The target is a 2-hydroxyacyl-CoA dehydratase from Chromatiales, or possibly one domain of it.

Target sequence: MRFDQTGEVLHFVERFHEDIAHAYAKLGEEVAQRRSRLLLDYMAGREIRLAEAVRSFAHDSDDPALKEWDPFTIDDSKVRARLRDGLDAAAPPDDLLELGLEIAEWFEQLYARLAAKSGTPEQKTLFESLRERTENEKHKLARNGNMLMDF

Starting minibinder sequence: QINVNLDDDQLDDAIFYAGLLIEKIEKNSPKELSITVKLESSDTGSTKRVEITVRYDEETGEYTVTVKQLN

Here is the predicted structure of the unmutated complex.
């Protein structure tokens, strides 16, 4: 997908986090294993928190520094295919944890690329902050997911 | 009954840990289990060290979740 302004990218990633949250919650209603349900519900909540964080950054989308034209294309086809294939009602908890970590890694790499291509210090700081937030969420998910496996 | 102010990040984690305790009670049939964990806030980076307790009441079939701040 091609984007003309930073605000359009922020809206895209906010929506994508919300879509992932809904997919996790919906699958949680279908899985047979209780621990898979518990992990999916947790991951859905974390995606909602990430969408809220992106929305908070989008509040500054009227900032002139954030309106600079910067042609940017996001290819989300492979990550969406991974998400679709990994959301399997028979998946055990460790497969779902790996899926969540891979999705988080995709967003972290996306924000790193956006920061690297930013035309202003304000844009760069914005995407670096989102990358850092995503890295922290990835570590938190790994920690709690591993606790679930050992519990 | 949550006896501590939790932000949304901390509440998400508390619910997750309570869910783990509930599953353990259902599987092994103790009436009560506790865990001590740190609840982190993504907004501030601050943490609260808490004891989360889940108790099963055999007469009502209900679970009670308590979160008590330690530090």

Every structure and every effect on binding described here comes from computation, not experiment.

The first mutant combines D9M, F16M, L20R and I22L in the binder's first helix, and predicted binding is far weaker than for the starting design. No reliable complex emerges, so only the original contacts can be read. D9 forms salt bridges with target R46 and R133, F16 lies against target L38, Y42, N144 and L148, and L20 against target M147, L148 and F151, while I22 hardly meets the target. An arginine in that hydrophobic patch and a lost acid at position 9 are both plausible causes. The starting design remains the template, the best design so far, on which each mutant is built.

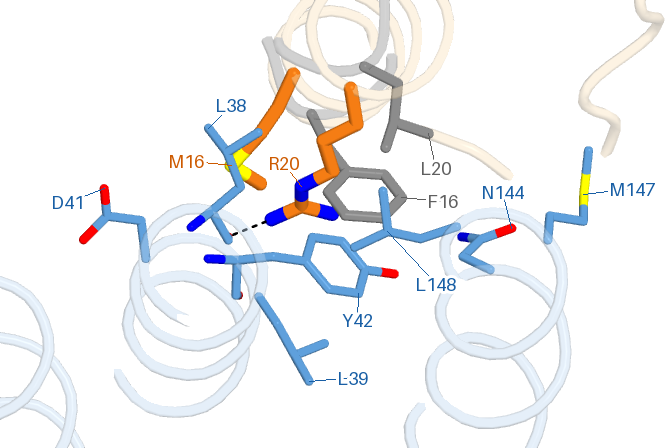
Binder L20R and F16M near target L38, Y42, N144, M147 and L148, with old side chains gray, new ones orange and target residues blue. Dashes in these pictures mark polar contacts in a single prediction; some don't hold up in repeat predictions, and the text doesn't count them.

With Y17H and L20I, computed binding goes down. Histidine keeps the tyrosine's hydrogen bond to target N144 and its contact with M147, but no longer packs against N144. Isoleucine still reaches target L148 and F151 but loses M147. Either substitution could be responsible for what looks like a thinner covering of this patch, and neither is kept.

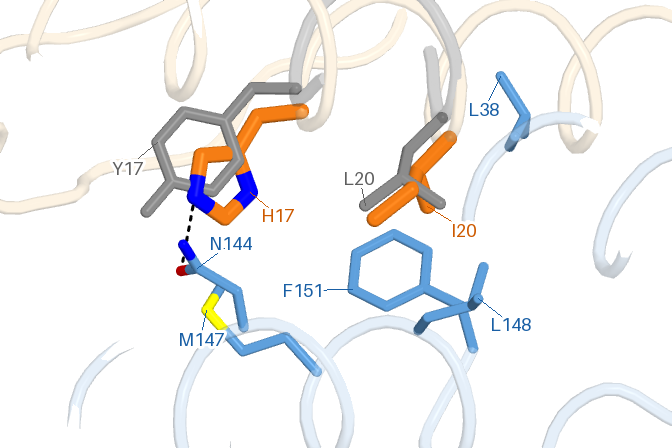
Binder L20I and Y17H beside target N144, M147, L148 and F151.

The E26R and S42L mutant is predicted to bind more tightly. In a binder loop, S42 touches target R133 and hydrogen-bonds to E137, whereas leucine lies across target R133, N136, E137 and K140. Charged side chains have nonpolar stems, and covering these may be worth more than the serine's hydrogen bond. R26 gives up a salt bridge to target R34 and rests against it despite their like charges, while binder E23 shifts its salt bridge from target R35 to R34. The leucine is the easier gain to explain, but neither substitution is tested alone. Both enter the template.

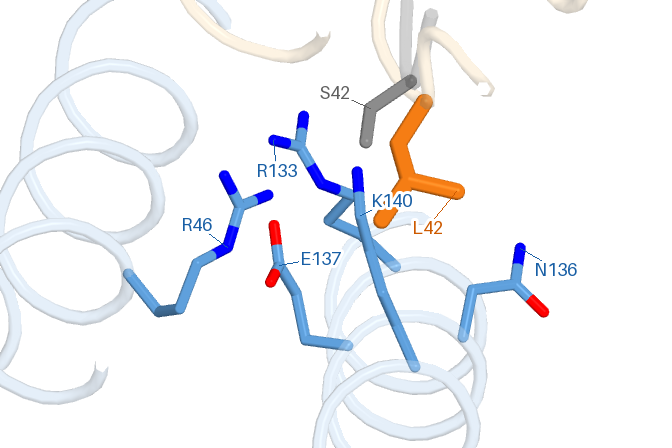
Binder S42L among target R133, N136, E137 and K140.

Pairing Y17F with L20I leaves predicted binding essentially unchanged. Phenylalanine lacks the hydroxyl and loses the hydrogen bond to target N144, yet its ring stays against N144 and M147, and binder D13 picks up a hydrogen bond to N144. I20 retains target L148 and F151 but loses L38 and M147. Comparison with the Y17H mutant, although on a different template, suggests that a six-membered ring matters more at position 17 than a hydrogen bond. The template stays as it is.

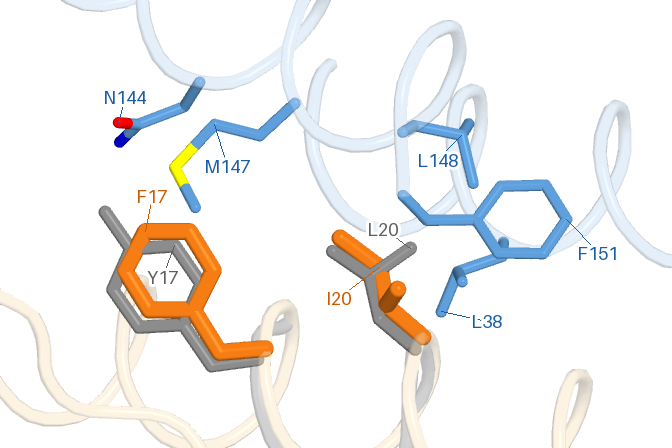
Binder L20I and Y17F beside target L38, N144, M147, L148 and F151.

For D9N, D12Q, Y17T and L20D together, predicted binding is greatly reduced, and the binder cannot be placed with confidence. The amides remove the charges that pair D9 with target R46 and K140, and D12 with target R46 and R49. Threonine removes the ring at 17, and aspartate brings a charge to the hydrophobic contact at 20. The damage cannot be assigned to any one of these, and all are dropped.

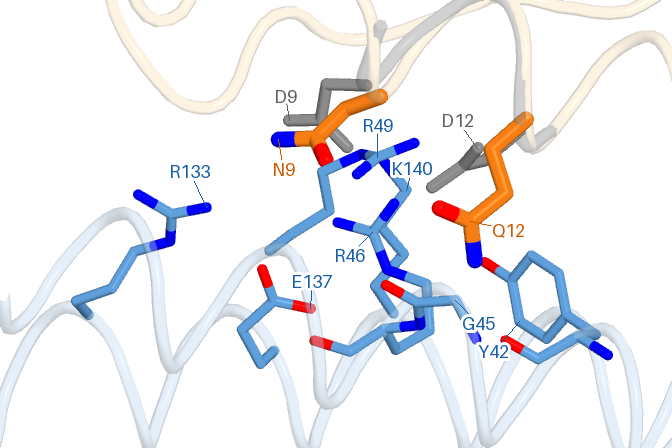
Binder D12Q and D9N, overlaid on the template's pose, near target R46, R49, R133 and K140.

A mutant carrying D12E and L42D is predicted to bind more weakly and is set aside. E12 preserves the salt bridges to target R46 and R49 and adds packing against G45 and R49, so it shows no obvious defect. D42 gains a salt bridge to target R133, but gives up the leucine's packing against N136, E137 and K140 and sits near the like charge of E137. The loop substitution therefore seems the likelier cause.

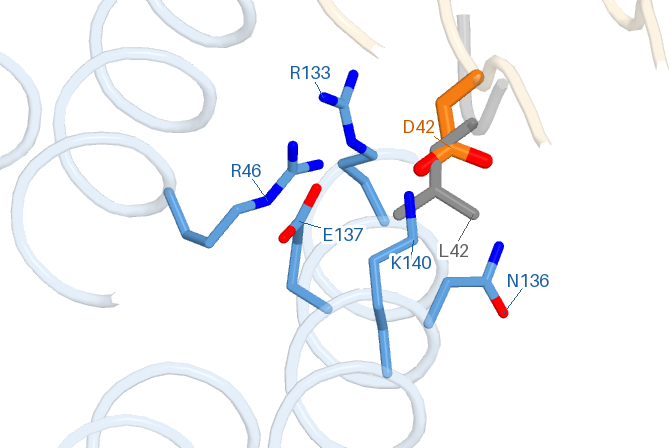
Binder L42D among target R133, N136, E137 and K140.

Computed binding goes down sharply with D13K and D43E, and no dependable model of the complex results. In the template, D13 hydrogen-bonds to target Y42 and pairs with K140, while the loop residue D43 pairs with target R133. D43E keeps its charge, but D13K points a positive group toward a basic surface, making it the stronger suspect. Neither is carried forward.

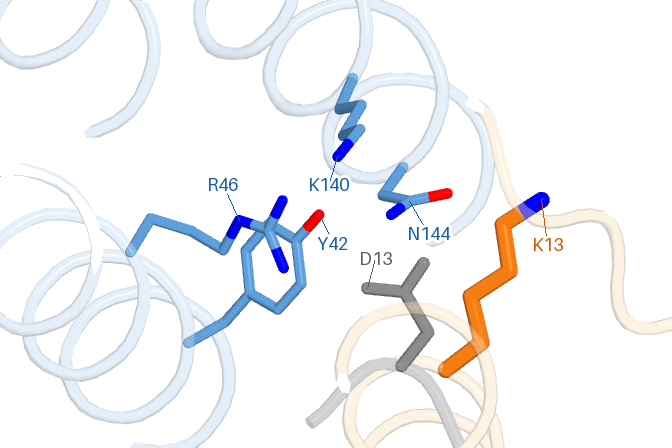
Binder D13K near target Y42, R46, K140 and N144.

D12G with K24R gives about the same predicted binding as the template, which is retained. Arginine rests against target F151 as the lysine does. Glycine loses the salt bridges to target R46 and R49 and only grazes Y42, but binder D13 now pairs with R46, and binder D43 with R49. The acid at position 12 appears dispensable, perhaps because other acids can take over its partners.

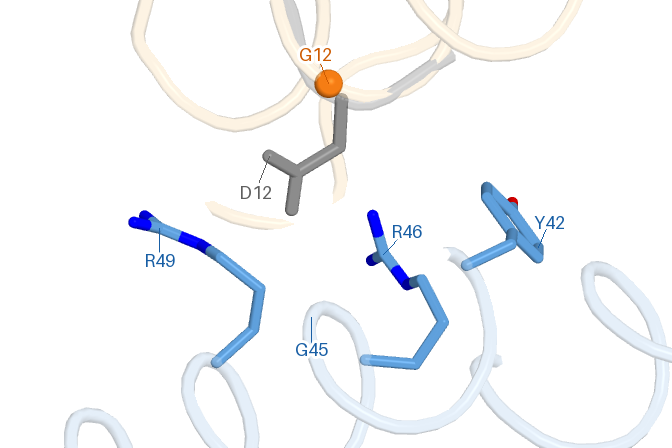
Binder D12G beside target Y42, G45, R46 and R49.

Predicted binding is also unchanged by I35S and L42I. I42 covers the same target residues as leucine, R133, N136, E137 and K140, so either branched hydrophobic side chain seems to suit this spot. On the binder's first strand, I35 only brushes target M147 and F151, and serine still meets F151, which suggests that little depends on this position. The template keeps I35 and L42.

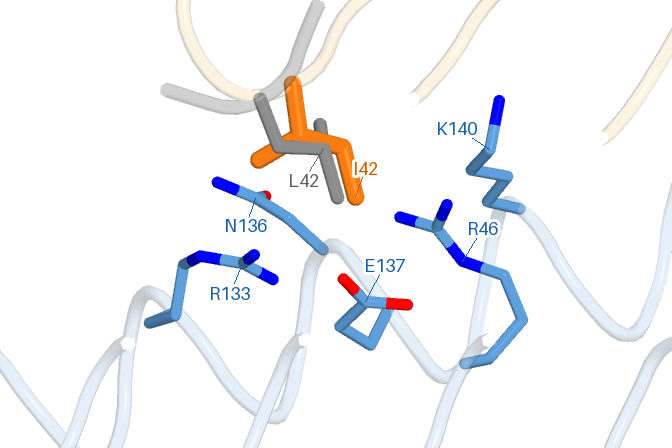
Binder L42I among target R133, N136, E137 and K140.

The combination of D9M, L20M, L21F and K27S is predicted to bind much more weakly, with no trustworthy placement on the target. It removes the salt bridges from D9 to target R46 and K140, and reshapes positions 20 and 21, which both touch target F151. Removing K27 from beside the like-charged target R35 should, if anything, help. Loss of the acid at 9 recurs here, though crowding around F151 could also contribute. The mutant is discarded.

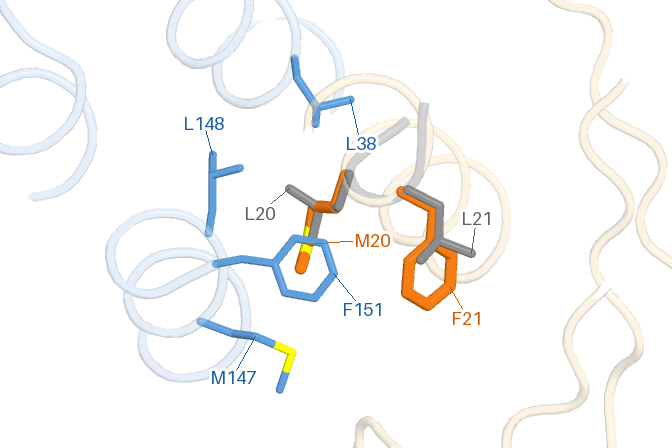
Binder L20M and L21F near target L38, M147, L148 and F151.

With K24V and L42D, predicted binding is weaker, and the template stands. V24 still touches target F151, although binder L21 loses its contact there. D42 forms salt bridges with target R46, R133 and K140 and a hydrogen bond with N136, but it again lies near E137 and keeps only R133 from the leucine's packing. Both mutants containing L42D fall behind, suggesting that these exposed polar contacts do not make up for the lost hydrophobic cover.

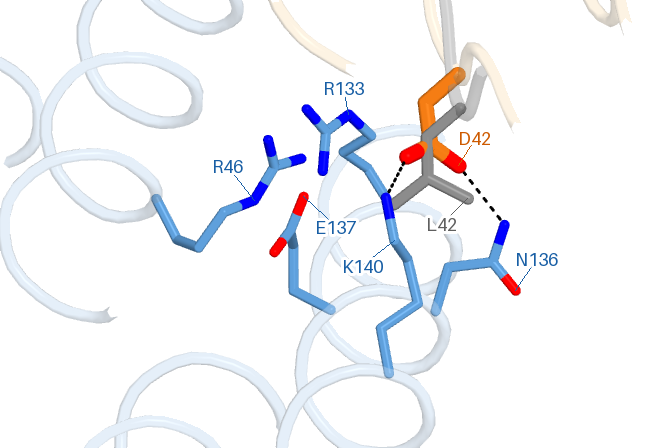
Binder L42D with target R46, R133, N136, E137 and K140.

Introducing D9E and K24E reduces predicted binding. E9 keeps the salt bridges to target R46 and K140, and E24 stays against target F151 while gaining a salt bridge to R35. Binder D12 loses its pairing with R46, possibly displaced by the longer glutamate at 9. Otherwise the contacts do little to explain the decline, and neither substitution is adopted.

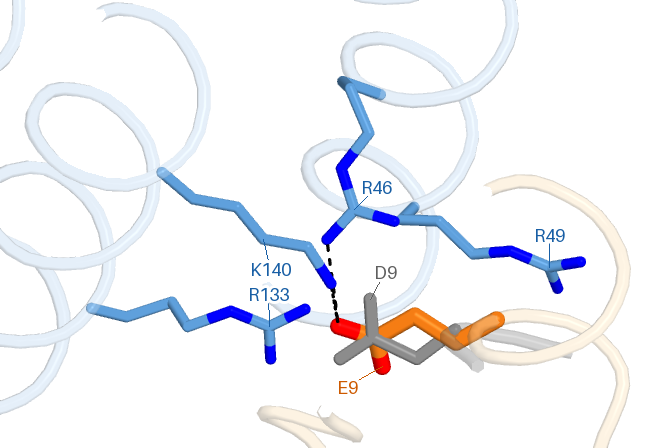
Binder D9E near target R46, R49, R133 and K140.

Computed binding goes down for D8N, L20V, K24L and E40M, which are not retained. N8 and L24 keep their predecessors' contacts with target R49 and F151, respectively. The smaller V20 reaches only F151, leaving target L38, M147 and L148, and binder L21 loses F151. On the strand, M40 preserves a backbone hydrogen bond to target K140 but cannot make the glutamate's salt bridge to R143. The underfilled patch and the missing ion pair are both reasonable explanations.

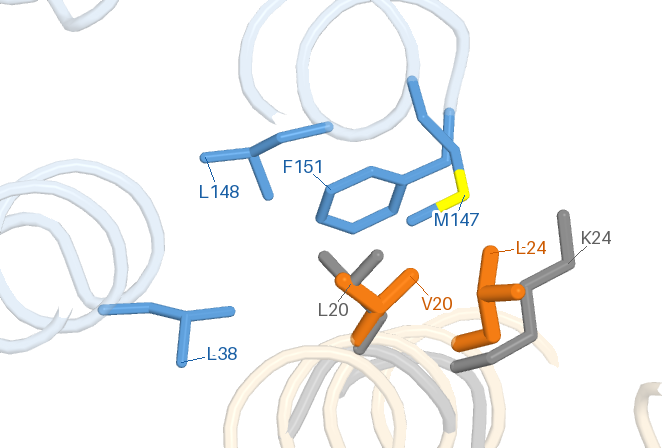
Binder L20V and K24L near target L38, M147, L148 and F151.

For F16I, G19V, L20F and E23Q, predicted binding is far weaker, and the docking is too uncertain to interpret. Isoleucine removes the ring that spans target L38, Y42, N144 and L148. Valine adds bulk where glycine just skims L38, phenylalanine enlarges position 20, and glutamine forfeits the salt bridge to target R34. The helix may no longer fit the hydrophobic surface, and the template is kept.

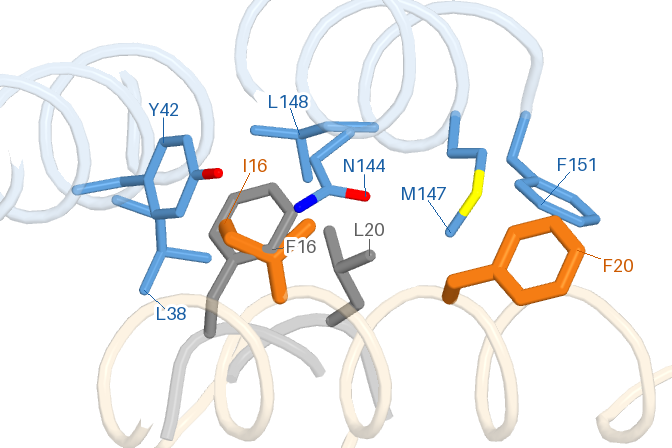
Binder F16I and L20F near target L38, Y42, N144, M147, L148 and F151.

The D13I and R26Q mutant is predicted to bind much more weakly and is dropped. I13 loses the hydrogen bond to target Y42 and the salt bridge to K140, making only marginal contact with them and with N144. Binder D9 also loses K140. Q26 replaces a like-charge contact with a hydrogen bond to target R34, which looks harmless. Taken with the D13K mutant, this points to D13 as an important polar anchor.

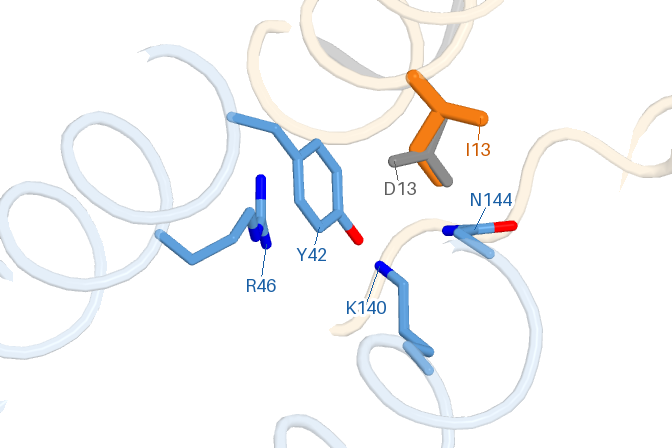
Binder D13I beside target Y42, R46, K140 and N144.

With D12M, Y17F, L20I and K27E, predicted binding is improved. M12 trades its salt bridges for packing along target Y42, G45, R46 and R49, while binder D13 gains a salt bridge to R46 and a hydrogen bond to N144. E27 turns a like-charge approach to target R35 into a salt bridge. F17 lies against target N144 and M147, and I20 against M147, L148 and F151. Since Y17F with L20I is neutral on the same template, the gain probably involves D12M, K27E or both. All four substitutions enter the template.

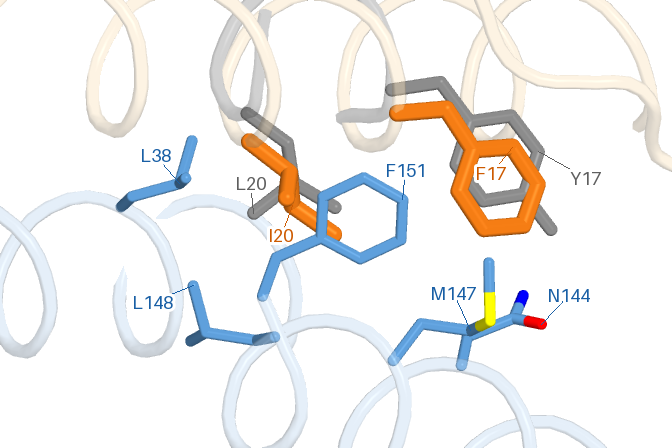
Binder L20I and Y17F with target L38, N144, M147, L148 and F151.

Computed binding falls steeply with D9S, R26E, E27Y and E40Y, and no convincing complex is obtained. The substitutions remove the acids that pair position 9 with target R46, position 27 with R35 and position 40 with R143. R26E restores the starting residue beside target R34. Losing several ion pairs at once is a likely cause, and none of the changes is kept.

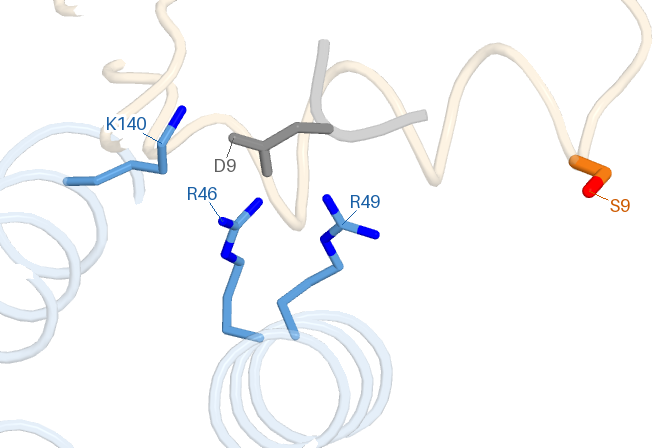
Binder D9S, overlaid on the template's pose, near target R46, R49 and K140.

L11M with E40D leaves predicted binding about where it is. Neither leucine nor methionine at 11 makes a lasting target contact. D40 keeps both the backbone hydrogen bond to target K140 and the salt bridge to R143, so the shorter acid seems sufficient. The template is not replaced.

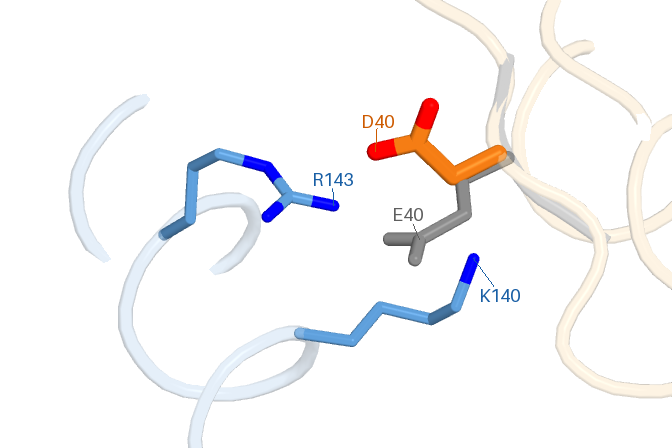
Binder E40D beside target K140 and R143.

The best design overall carries D12M, Y17F, L20I, E26R, K27E and S42L. It is predicted to bind more tightly than the starting design, and its interface is modelled with confidence.

Final sequence: QINVNLDDDQLMDAIFFAGILIEKIRENSPKELSITVKLESLDTGSTKRVEITVRYDEETGEYTVTVKQLN

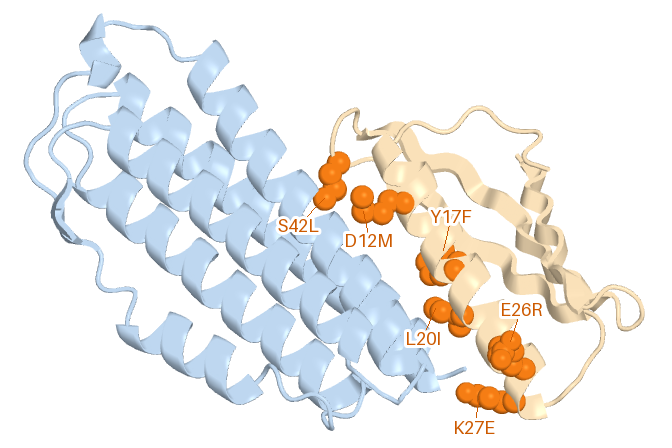
The whole final complex, with the target pale blue, the binder pale orange and side chains that differ from the start as orange spheres.

Against this target, the predictions favor a helix that lays hydrophobic side chains across target L38, Y42, N144, M147, L148 and F151. On the binder, that means phenylalanine at 16, phenylalanine or tyrosine at 17, and leucine or isoleucine at 20, with L21 and a long basic residue at 24 beside target F151. Hydrophobic residues also appear to suit the stems of the target's charged side chains: leucine or isoleucine at binder 42 across R133 to K140, and methionine at binder 12 along Y42 to R49.

Around these contacts, the predictions favor acids facing the target's basic residues. Binder D9 and D13, near target R46 and K140, look most important, since every mutant that removes either charge has far weaker predicted binding. Glutamates at binder 23 and 27 meet target R34 and R35, and either acid at 40 meets R143. Changes to avoid include a charged, smaller or bulkier residue at binder 20, histidine or threonine at 17, and aspartate at 42, even though it adds salt bridges. Because every mutant combines substitutions, these preferences are inferred from recurring patterns and contacts.